The target is the HI0074 family nucleotidyltransferase substrate-binding subunit from Eubacteriales, or possibly one domain of it.

Target: MQAYQENPAKIIRDGVIQRFEFTCELAWKTTREFLLGQGFTELNSPKATMRKAFSYGLIDDEQAWIALLNARSQTSHIYDDATAQEIYSQIESEFVSLFDNLIEQLKRG

Starting nanobody, numbered sequentially: QVQLVESGGALVQPGGSLRLSCAASGFTVSTYDTRWYRQAPGKEREWVAGMLVRLGRTSYEDSVKGRFTISRDDARNTVYLQMNSLKPEDTAVYYCNVHVEGSYWGQGTQVTVSS

The two are predicted to dock like this:
């Protein structure tokens, strides 16, 4: 019984990582629906979807999105504090802007 | 007002070539992305190629890579689709598309690849 004795910064960080997981699912599935409407097929994984998003022009940095999706996969296997902190750092420094840019492009149609 | 007019569609033999044109007005092809789509009989419209000027690149659907080339002539405000090594599966009405505060399409031009 020590859950509430954890460092508050770690609690905030873990909450950000959980939000990241949800946002990733929403992002690639919304992108998938948009691309299906454009006649794309074989959009049956997050990476396949975002590669086609790059081909279409919804995103401008394919490798950044692949890195984001790799980080998403890692969130299921966080066994130490260093890994959690690395993912949190990437979210704040890199991934937030990727989500913002995608949302802007999807709103433009 | 935004308009797109496709031309150049024809009947050609398998292995042949065609160049489609998309004459644009009401926007400039040098500043807005344009895309080619096609719709075969009984099928949904599908994306073929993109002139992604904002990103500085072109892109192609997998089945046309190496055979089709998208290009533009800024002086004529026109986008082209050069289609080589044409196959019966390329038979479709070809459309160009732009998004300028709304999606705009041309009337289409028919490409038929048949012996």

All structures and binding effects here are computed, not measured.

## Design 1: p.Leu52Met

Leu52, in the binder's CDR2, packs against target Tyr56 and Gly57. Compared with the starting sequence, our first reference, p.Leu52Met is predicted to be far weaker. No reliable pose emerges. Methionine is also hydrophobic, so leucine's branched shape may matter.

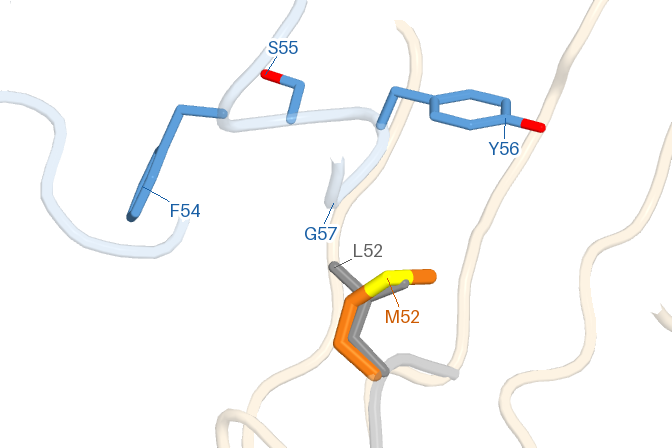
p.Leu52Met on the reference pose near target Tyr56 and Gly57, with the old side chain gray, the new one orange and target residues blue. Dashes in these pictures mark polar contacts in a single prediction; the discussion ignores those that don't recur across predictions.

## Design 2: p.Arg35Tyr/p.Arg57His

Binder Arg35 (CDR1) packs on target Tyr56 and hydrogen-bonds to its backbone. Binder Arg57 (CDR2) bonds to the backbone of target Phe54 and Ile59 and lies against Phe54. With both replaced, the modelled binder engages the target much less readily. Its placement is uncertain, and neither edit can be blamed separately.

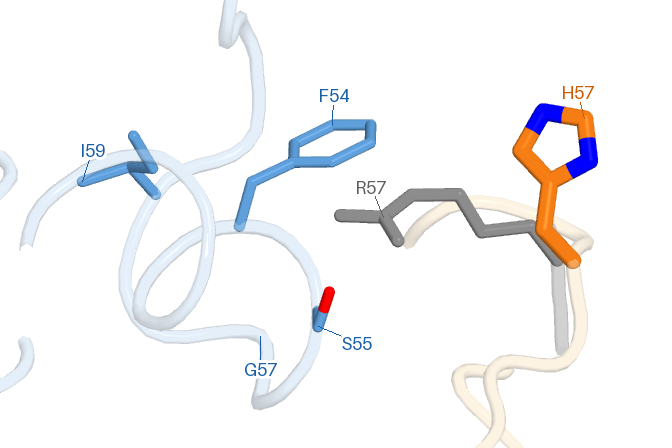
p.Arg57His on the reference pose, near target Phe54 and Ile59.

## Design 3: p.Thr28Pro/p.Leu55Ile

Binder Thr28 (CDR1) has no steady target contact, while Leu55 (CDR2) rests on target Gly57 and Asp60. With these edits applied, predicted binding is reduced. Ile55 keeps only Asp60, and Pro28 makes no lasting contact. Either altered packing or a stiffer CDR1 could be responsible.

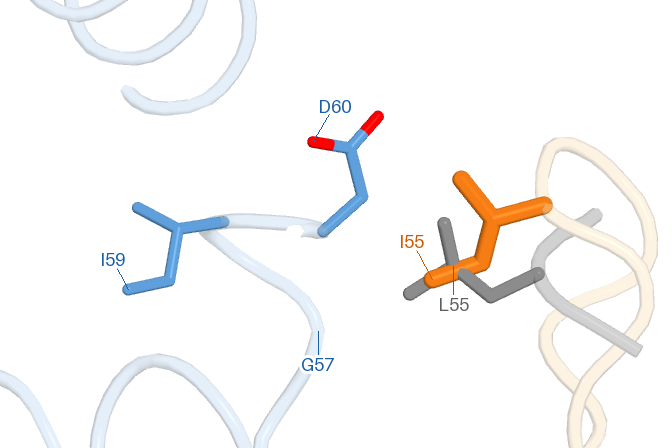
p.Leu55Ile beside target Gly57, Ile59 and Asp60.

## Design 4: p.Arg57Phe/p.Ser59Gly

Binder Arg57 bonds to the backbone of target Phe54 and Ile59, and Ser59 (CDR2) packs on target Ser55 and bonds to its backbone. The pair is expected to weaken binding sharply. There is no dependable pose, perhaps because neither replacement has a side-chain hydrogen-bond donor.

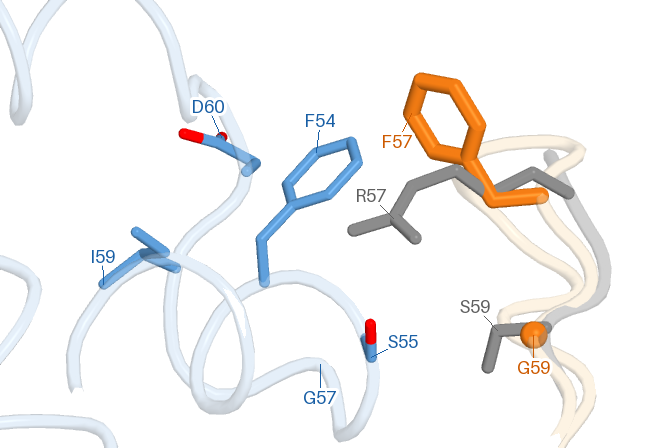
p.Arg57Phe/p.Ser59Gly on the reference pose, near target Phe54, Ser55 and Ile59.

## Design 5: p.Arg57Trp

Binder Arg57, with its two backbone partners on the target, now changes alone. Relative to the reference, p.Arg57Trp probably binds far worse in the model. The complex is poorly defined. A rigid indole with one donor presumably cannot bridge backbone carbonyls as arginine's guanidinium can.

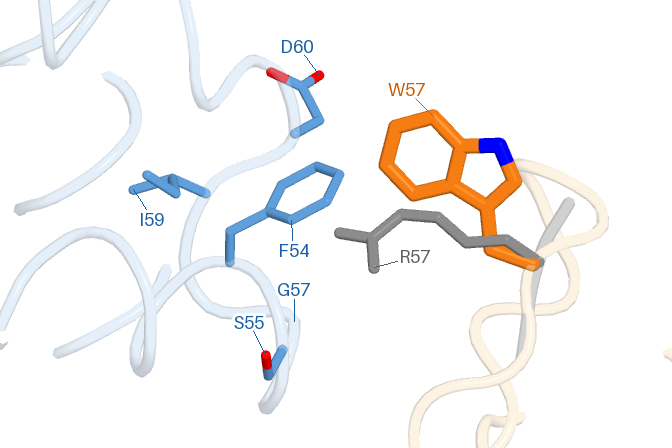
p.Arg57Trp on the reference pose, near target Phe54, Ile59 and Asp60.

## Design 6: p.Arg57Pro

Proline replaces the same arginine, which lies against target Phe54. Predicted binding versus the reference: much weaker, with no trustworthy pose. Proline has neither reach nor donors, and it may also distort CDR2.

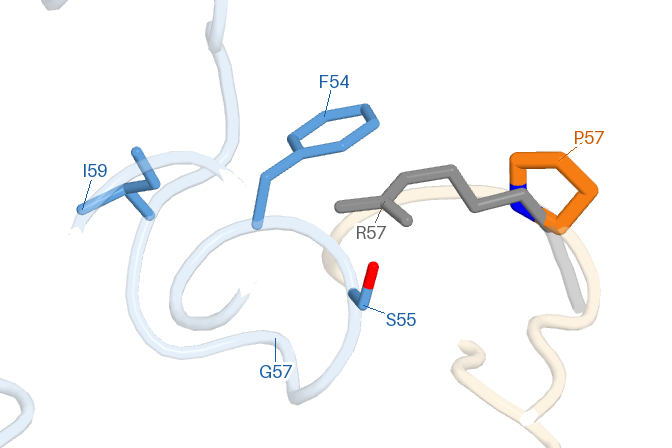
p.Arg57Pro on the reference pose, near target Phe54 and Ile59.

## Design 7: p.Arg54Trp/p.His99Pro

Binder Arg54 (CDR2) sits near the like charge of target Arg108, and His99 (CDR3) touches target Gly109. Carrying both edits, the binder is predicted to bind far less readily. It finds no settled position. Any relief of repulsion seems outweighed, though by which edit is unclear.

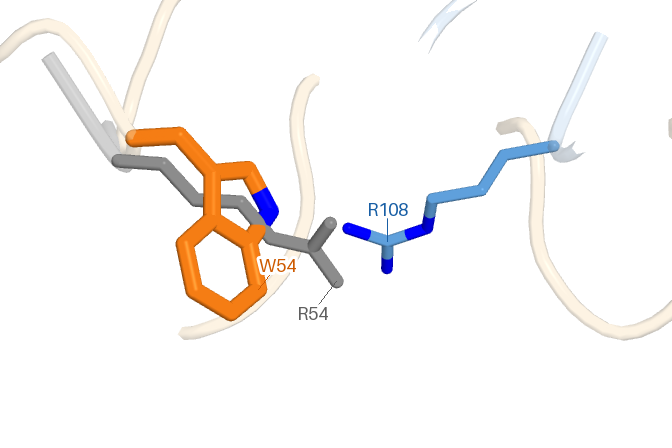
p.Arg54Trp on the reference pose, near target Arg108.

## Design 8: p.Arg57Gln

Glutamine takes over from binder Arg57 and its bonds to target Phe54 and Ile59. With p.Arg57Gln applied, computed binding is reduced. Gln57 only grazes Phe54, and the backbone-to-backbone bond between binder Trp47 and target Gln38 also disappears. A flexible polar residue seems less disruptive than tryptophan or proline, but too short to replace arginine.

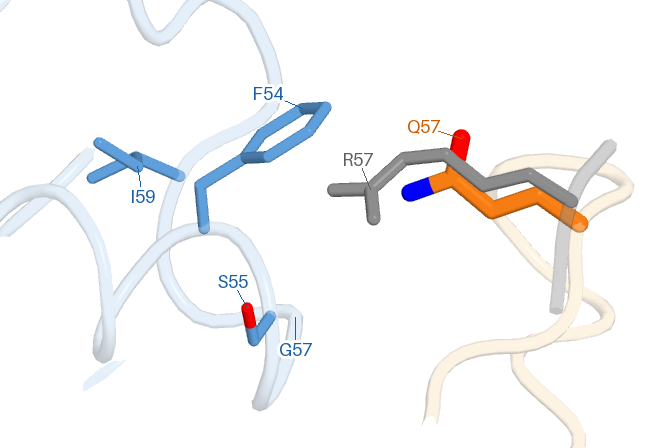
p.Arg57Gln beside target Phe54 and Ile59.

## Design 9: p.Leu52Ser/p.Arg57Phe

Binder Leu52 covers target Tyr56 and Gly57, while Arg57 holds the neighboring target backbone. These edits are expected to weaken binding greatly. No convincing pose remains, plausibly because hydrophobic packing and hydrogen bonds are removed together.

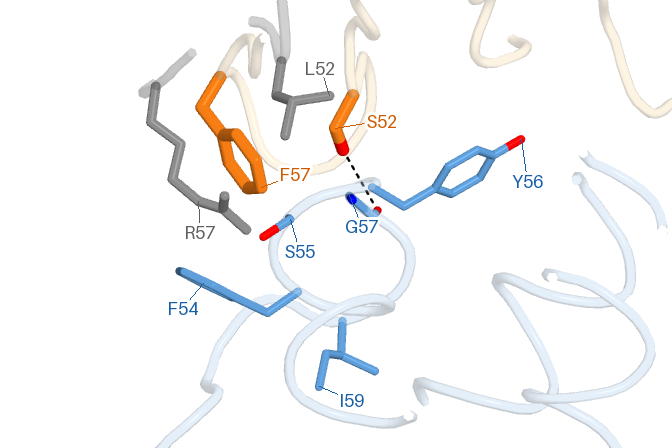
p.Leu52Ser/p.Arg57Phe near target Phe54, Tyr56, Gly57 and Ile59.

## Design 10: p.Leu55Val/p.Ser59Gly

Binder Leu55 contacts target Gly57 and Asp60, and Ser59 bonds to the backbone of target Ser55. Relative to the reference, this pair is predicted to bind better, and it becomes the new reference.

Val55 packs only on Asp60, and Gly59 hardly reaches Ser55. These thinner contacts don't explain the gain, and neither edit is tested alone. Still, Ser59's hydrogen bond looks dispensable, which points to p.Arg57Phe as the likelier problem in design 4.

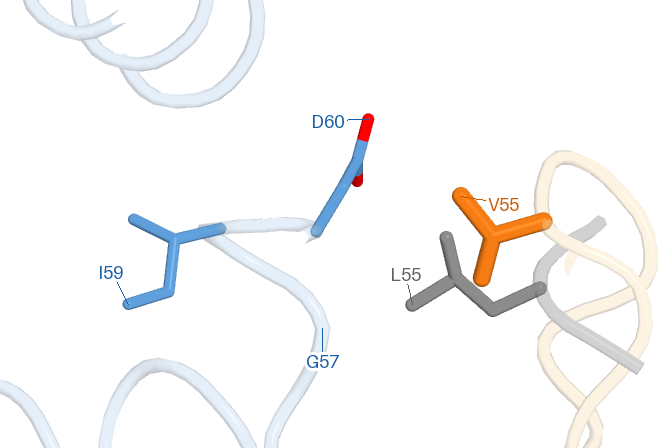
p.Leu55Val beside target Gly57, Ile59 and Asp60.

## Design 11: p.Leu52Tyr

Binder Leu52 still sits on target Tyr56 and Gly57. Against the new reference, p.Leu52Tyr is computed to be far weaker. The pose is unreliable, and the ring may be too bulky for a spot so close to the target backbone.

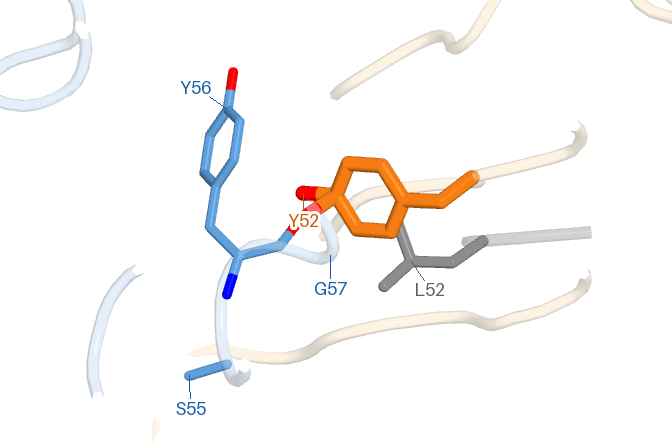
p.Leu52Tyr near target Ser55, Tyr56 and Gly57.

## Design 12: p.Arg35Lys/p.Arg54Trp

Binder Arg35 bonds to the backbone of target Tyr56. In this reference, binder Arg54 remains near target Arg108 but also hydrogen-bonds to Gln105 and the Gly57 backbone and forms a salt bridge with Asp60. The edited binder is predicted to bind much less readily, without a clear pose. Lysine keeps the charge but not the guanidinium geometry, and tryptophan cannot form a salt bridge, so either could contribute.

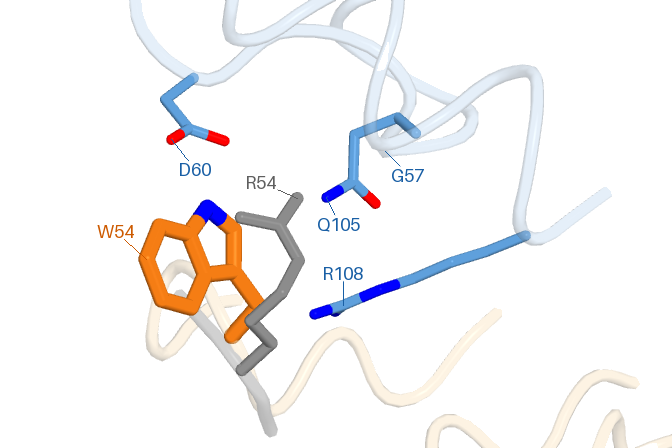
p.Arg54Trp on the reference pose, near target Gly57, Asp60, Gln105 and Arg108.

## Design 13: p.Leu52Phe/p.Gly59Ser

Binder Leu52 packs on target Tyr56 and Gly57, and Gly59 just brushes target Ser55. With phenylalanine introduced and serine restored, modelled binding is greatly reduced. No firm pose results. The starting design accommodates Ser59, so the ring is the likelier cause.

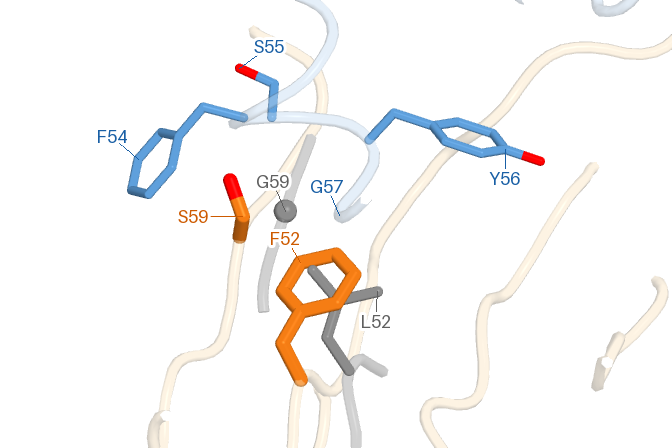
p.Leu52Phe/p.Gly59Ser near target Ser55, Tyr56 and Gly57.

## Design 14: p.Arg35Trp

Binder Arg35 both packs on and bonds to target Tyr56. On its own, p.Arg35Trp is expected to weaken binding severely. The binder cannot be placed reliably, suggesting that aromatic surface is no substitute for a long, flexible donor.

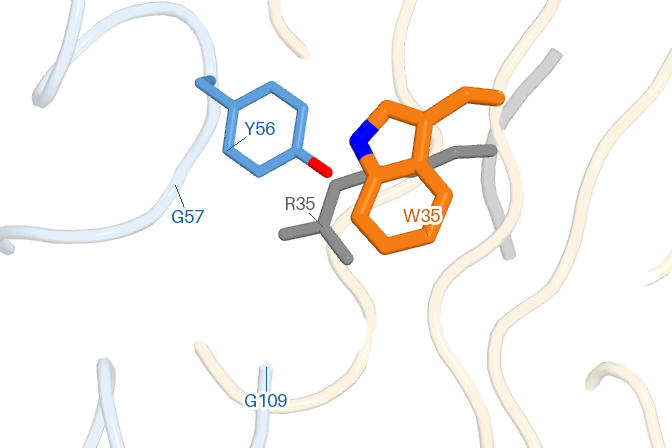
p.Arg35Trp near target Tyr56, Gly57 and Gly109.

## Design 15: p.Arg35Val

Valine replaces the same arginine against target Tyr56. Relative to the reference, the prediction is far worse binding, with an uncertain pose. Small and large replacements both fare badly, so the missing guanidinium is a better explanation than size.

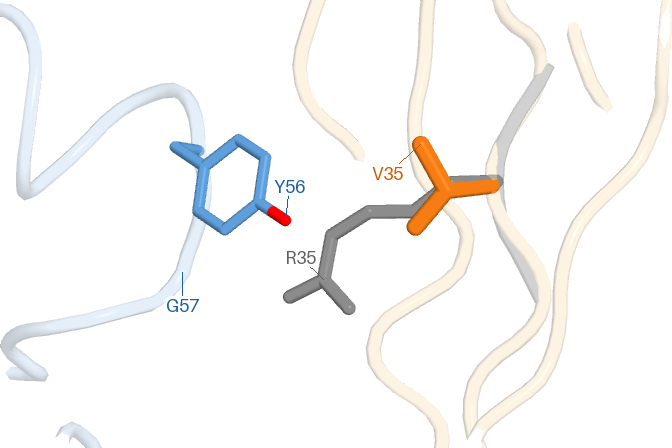
p.Arg35Val on the reference pose, near target Tyr56 and Gly57.

## Design 16: p.Arg35Gly/p.Gly59Arg

Binder Arg35 holds target Tyr56, while Gly59 scarcely meets target Ser55. This pair versus the reference: much weaker in the prediction, with no credible pose. Losing Arg35 could suffice, so this says little about arginine at binder position 59.

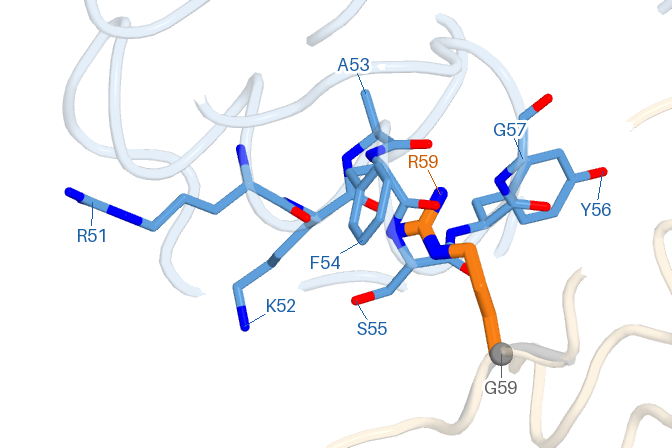
p.Gly59Arg on the reference pose, near target Arg51 through Gly57.

## Design 17: p.Leu52Lys

A charged side chain replaces binder Leu52 over target Tyr56 and Gly57. The binder is now predicted to bind far less readily.

Lys52 packs on target Gly57 and bonds to its backbone and to Gln105, but leaves Tyr56. Binder Arg57 gains a salt bridge with target Asp60, while Val55 loses its packing there, and binder Arg35 trades its bond to the Tyr56 backbone for one to the side chain. The added polar contacts apparently cannot repay the disrupted fit around Tyr56.

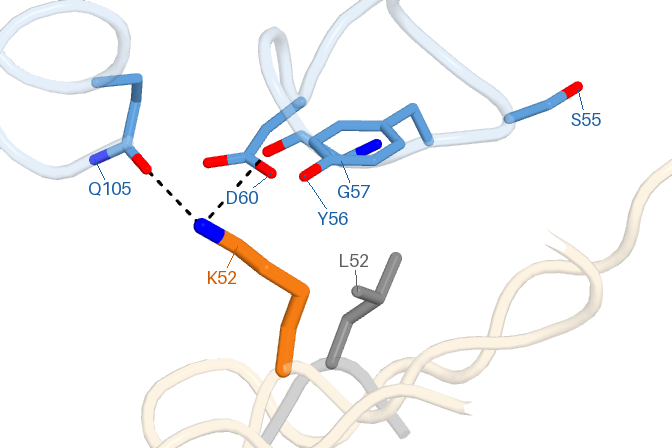
p.Leu52Lys beside target Tyr56, Gly57 and Gln105.

## Design 18: p.Val55Phe

Binder Val55 packs only on target Asp60. With p.Val55Phe applied, predicted binding is enhanced, and this becomes the reference. Phe55 spreads across target Gly57, Ile59 and Asp60, and binder Arg57 gains a salt bridge to Asp60. The broad ring likely covers this target loop more fully than valine can.

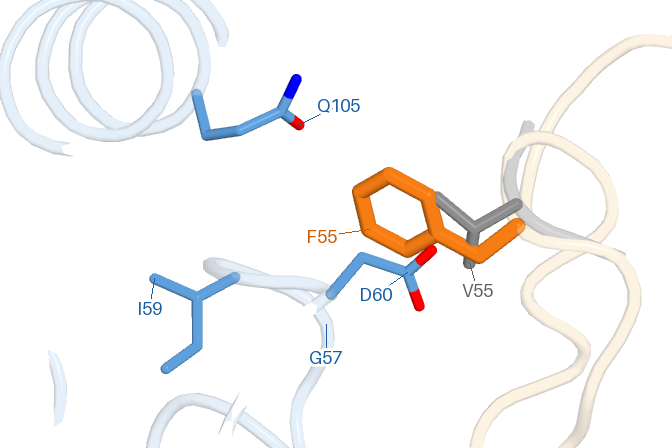
p.Val55Phe beside target Gly57, Ile59, Asp60 and Gln105.

## Design 19: p.Leu52Trp

Binder Leu52 retains its packing on target Tyr56 and Gly57. Tryptophan here is expected to weaken binding drastically. No well-supported pose appears, consistent with a site that fits leucine's shape closely.

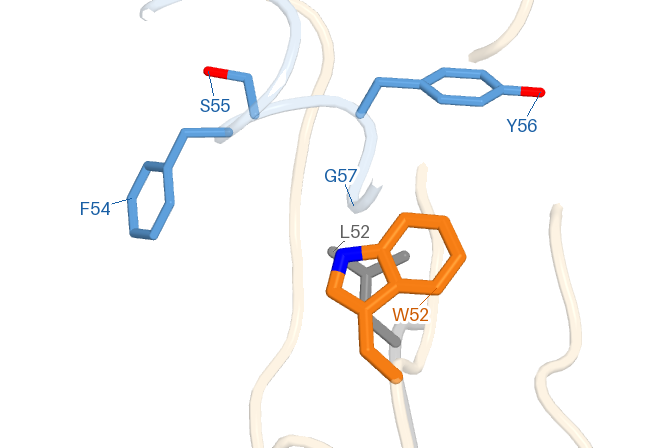
p.Leu52Trp near target Phe54, Ser55, Tyr56 and Gly57.

## What the predictions favor

The best is design 18, which carries p.Leu55Phe/p.Ser59Gly relative to the start. It has a confidently modelled interface and is predicted to bind far better than the starting nanobody.

Final sequence: QVQLVESGGALVQPGGSLRLSCAASGFTVSTYDTRWYRQAPGKEREWVAGMLVRFGRTGYEDSVKGRFTISRDDARNTVYLQMNSLKPEDTAVYYCNVHVEGSYWGQGTQVTVSS

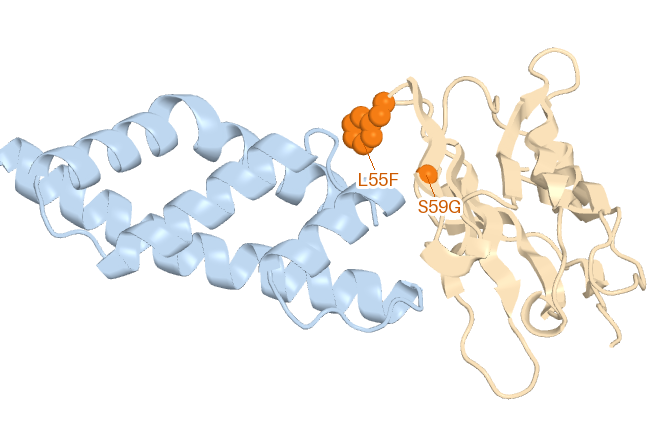
The final complex, with the target pale blue, the binder pale orange and the side chains changed from the start as orange spheres.

The interface centers on target Phe54 through Asp60, where a helix ends in a loop. The predictions favor binder Arg35 and Arg57 as long donors to that backbone, with Arg57 also pairing with Asp60. They favor leucine at binder position 52, against target Tyr56 and Gly57, and phenylalanine at 55, across the loop. Glycine suits binder position 59, although its own contribution is unresolved.

Around this core, binder Tyr37 bonds to target Gln38 and Tyr56, and Trp47 bonds to the Gln38 backbone while packing on Phe40, Ser55 and Tyr56. Binder Glu46 touches target Gly39, and Asp62 pairs with target Lys52. These framework positions are never varied. Binder Arg54 and His99 meet target Gln105 and Arg108 respectively, and are changed only within pairs that fare badly.

The predictions argue against replacing Arg35, Leu52 or Arg57, even with similar residues, and against trading the fit around target Tyr56 for extra polar contacts. Aromatic bulk is favored at binder position 55 but should be avoided at 35, 52 and 57.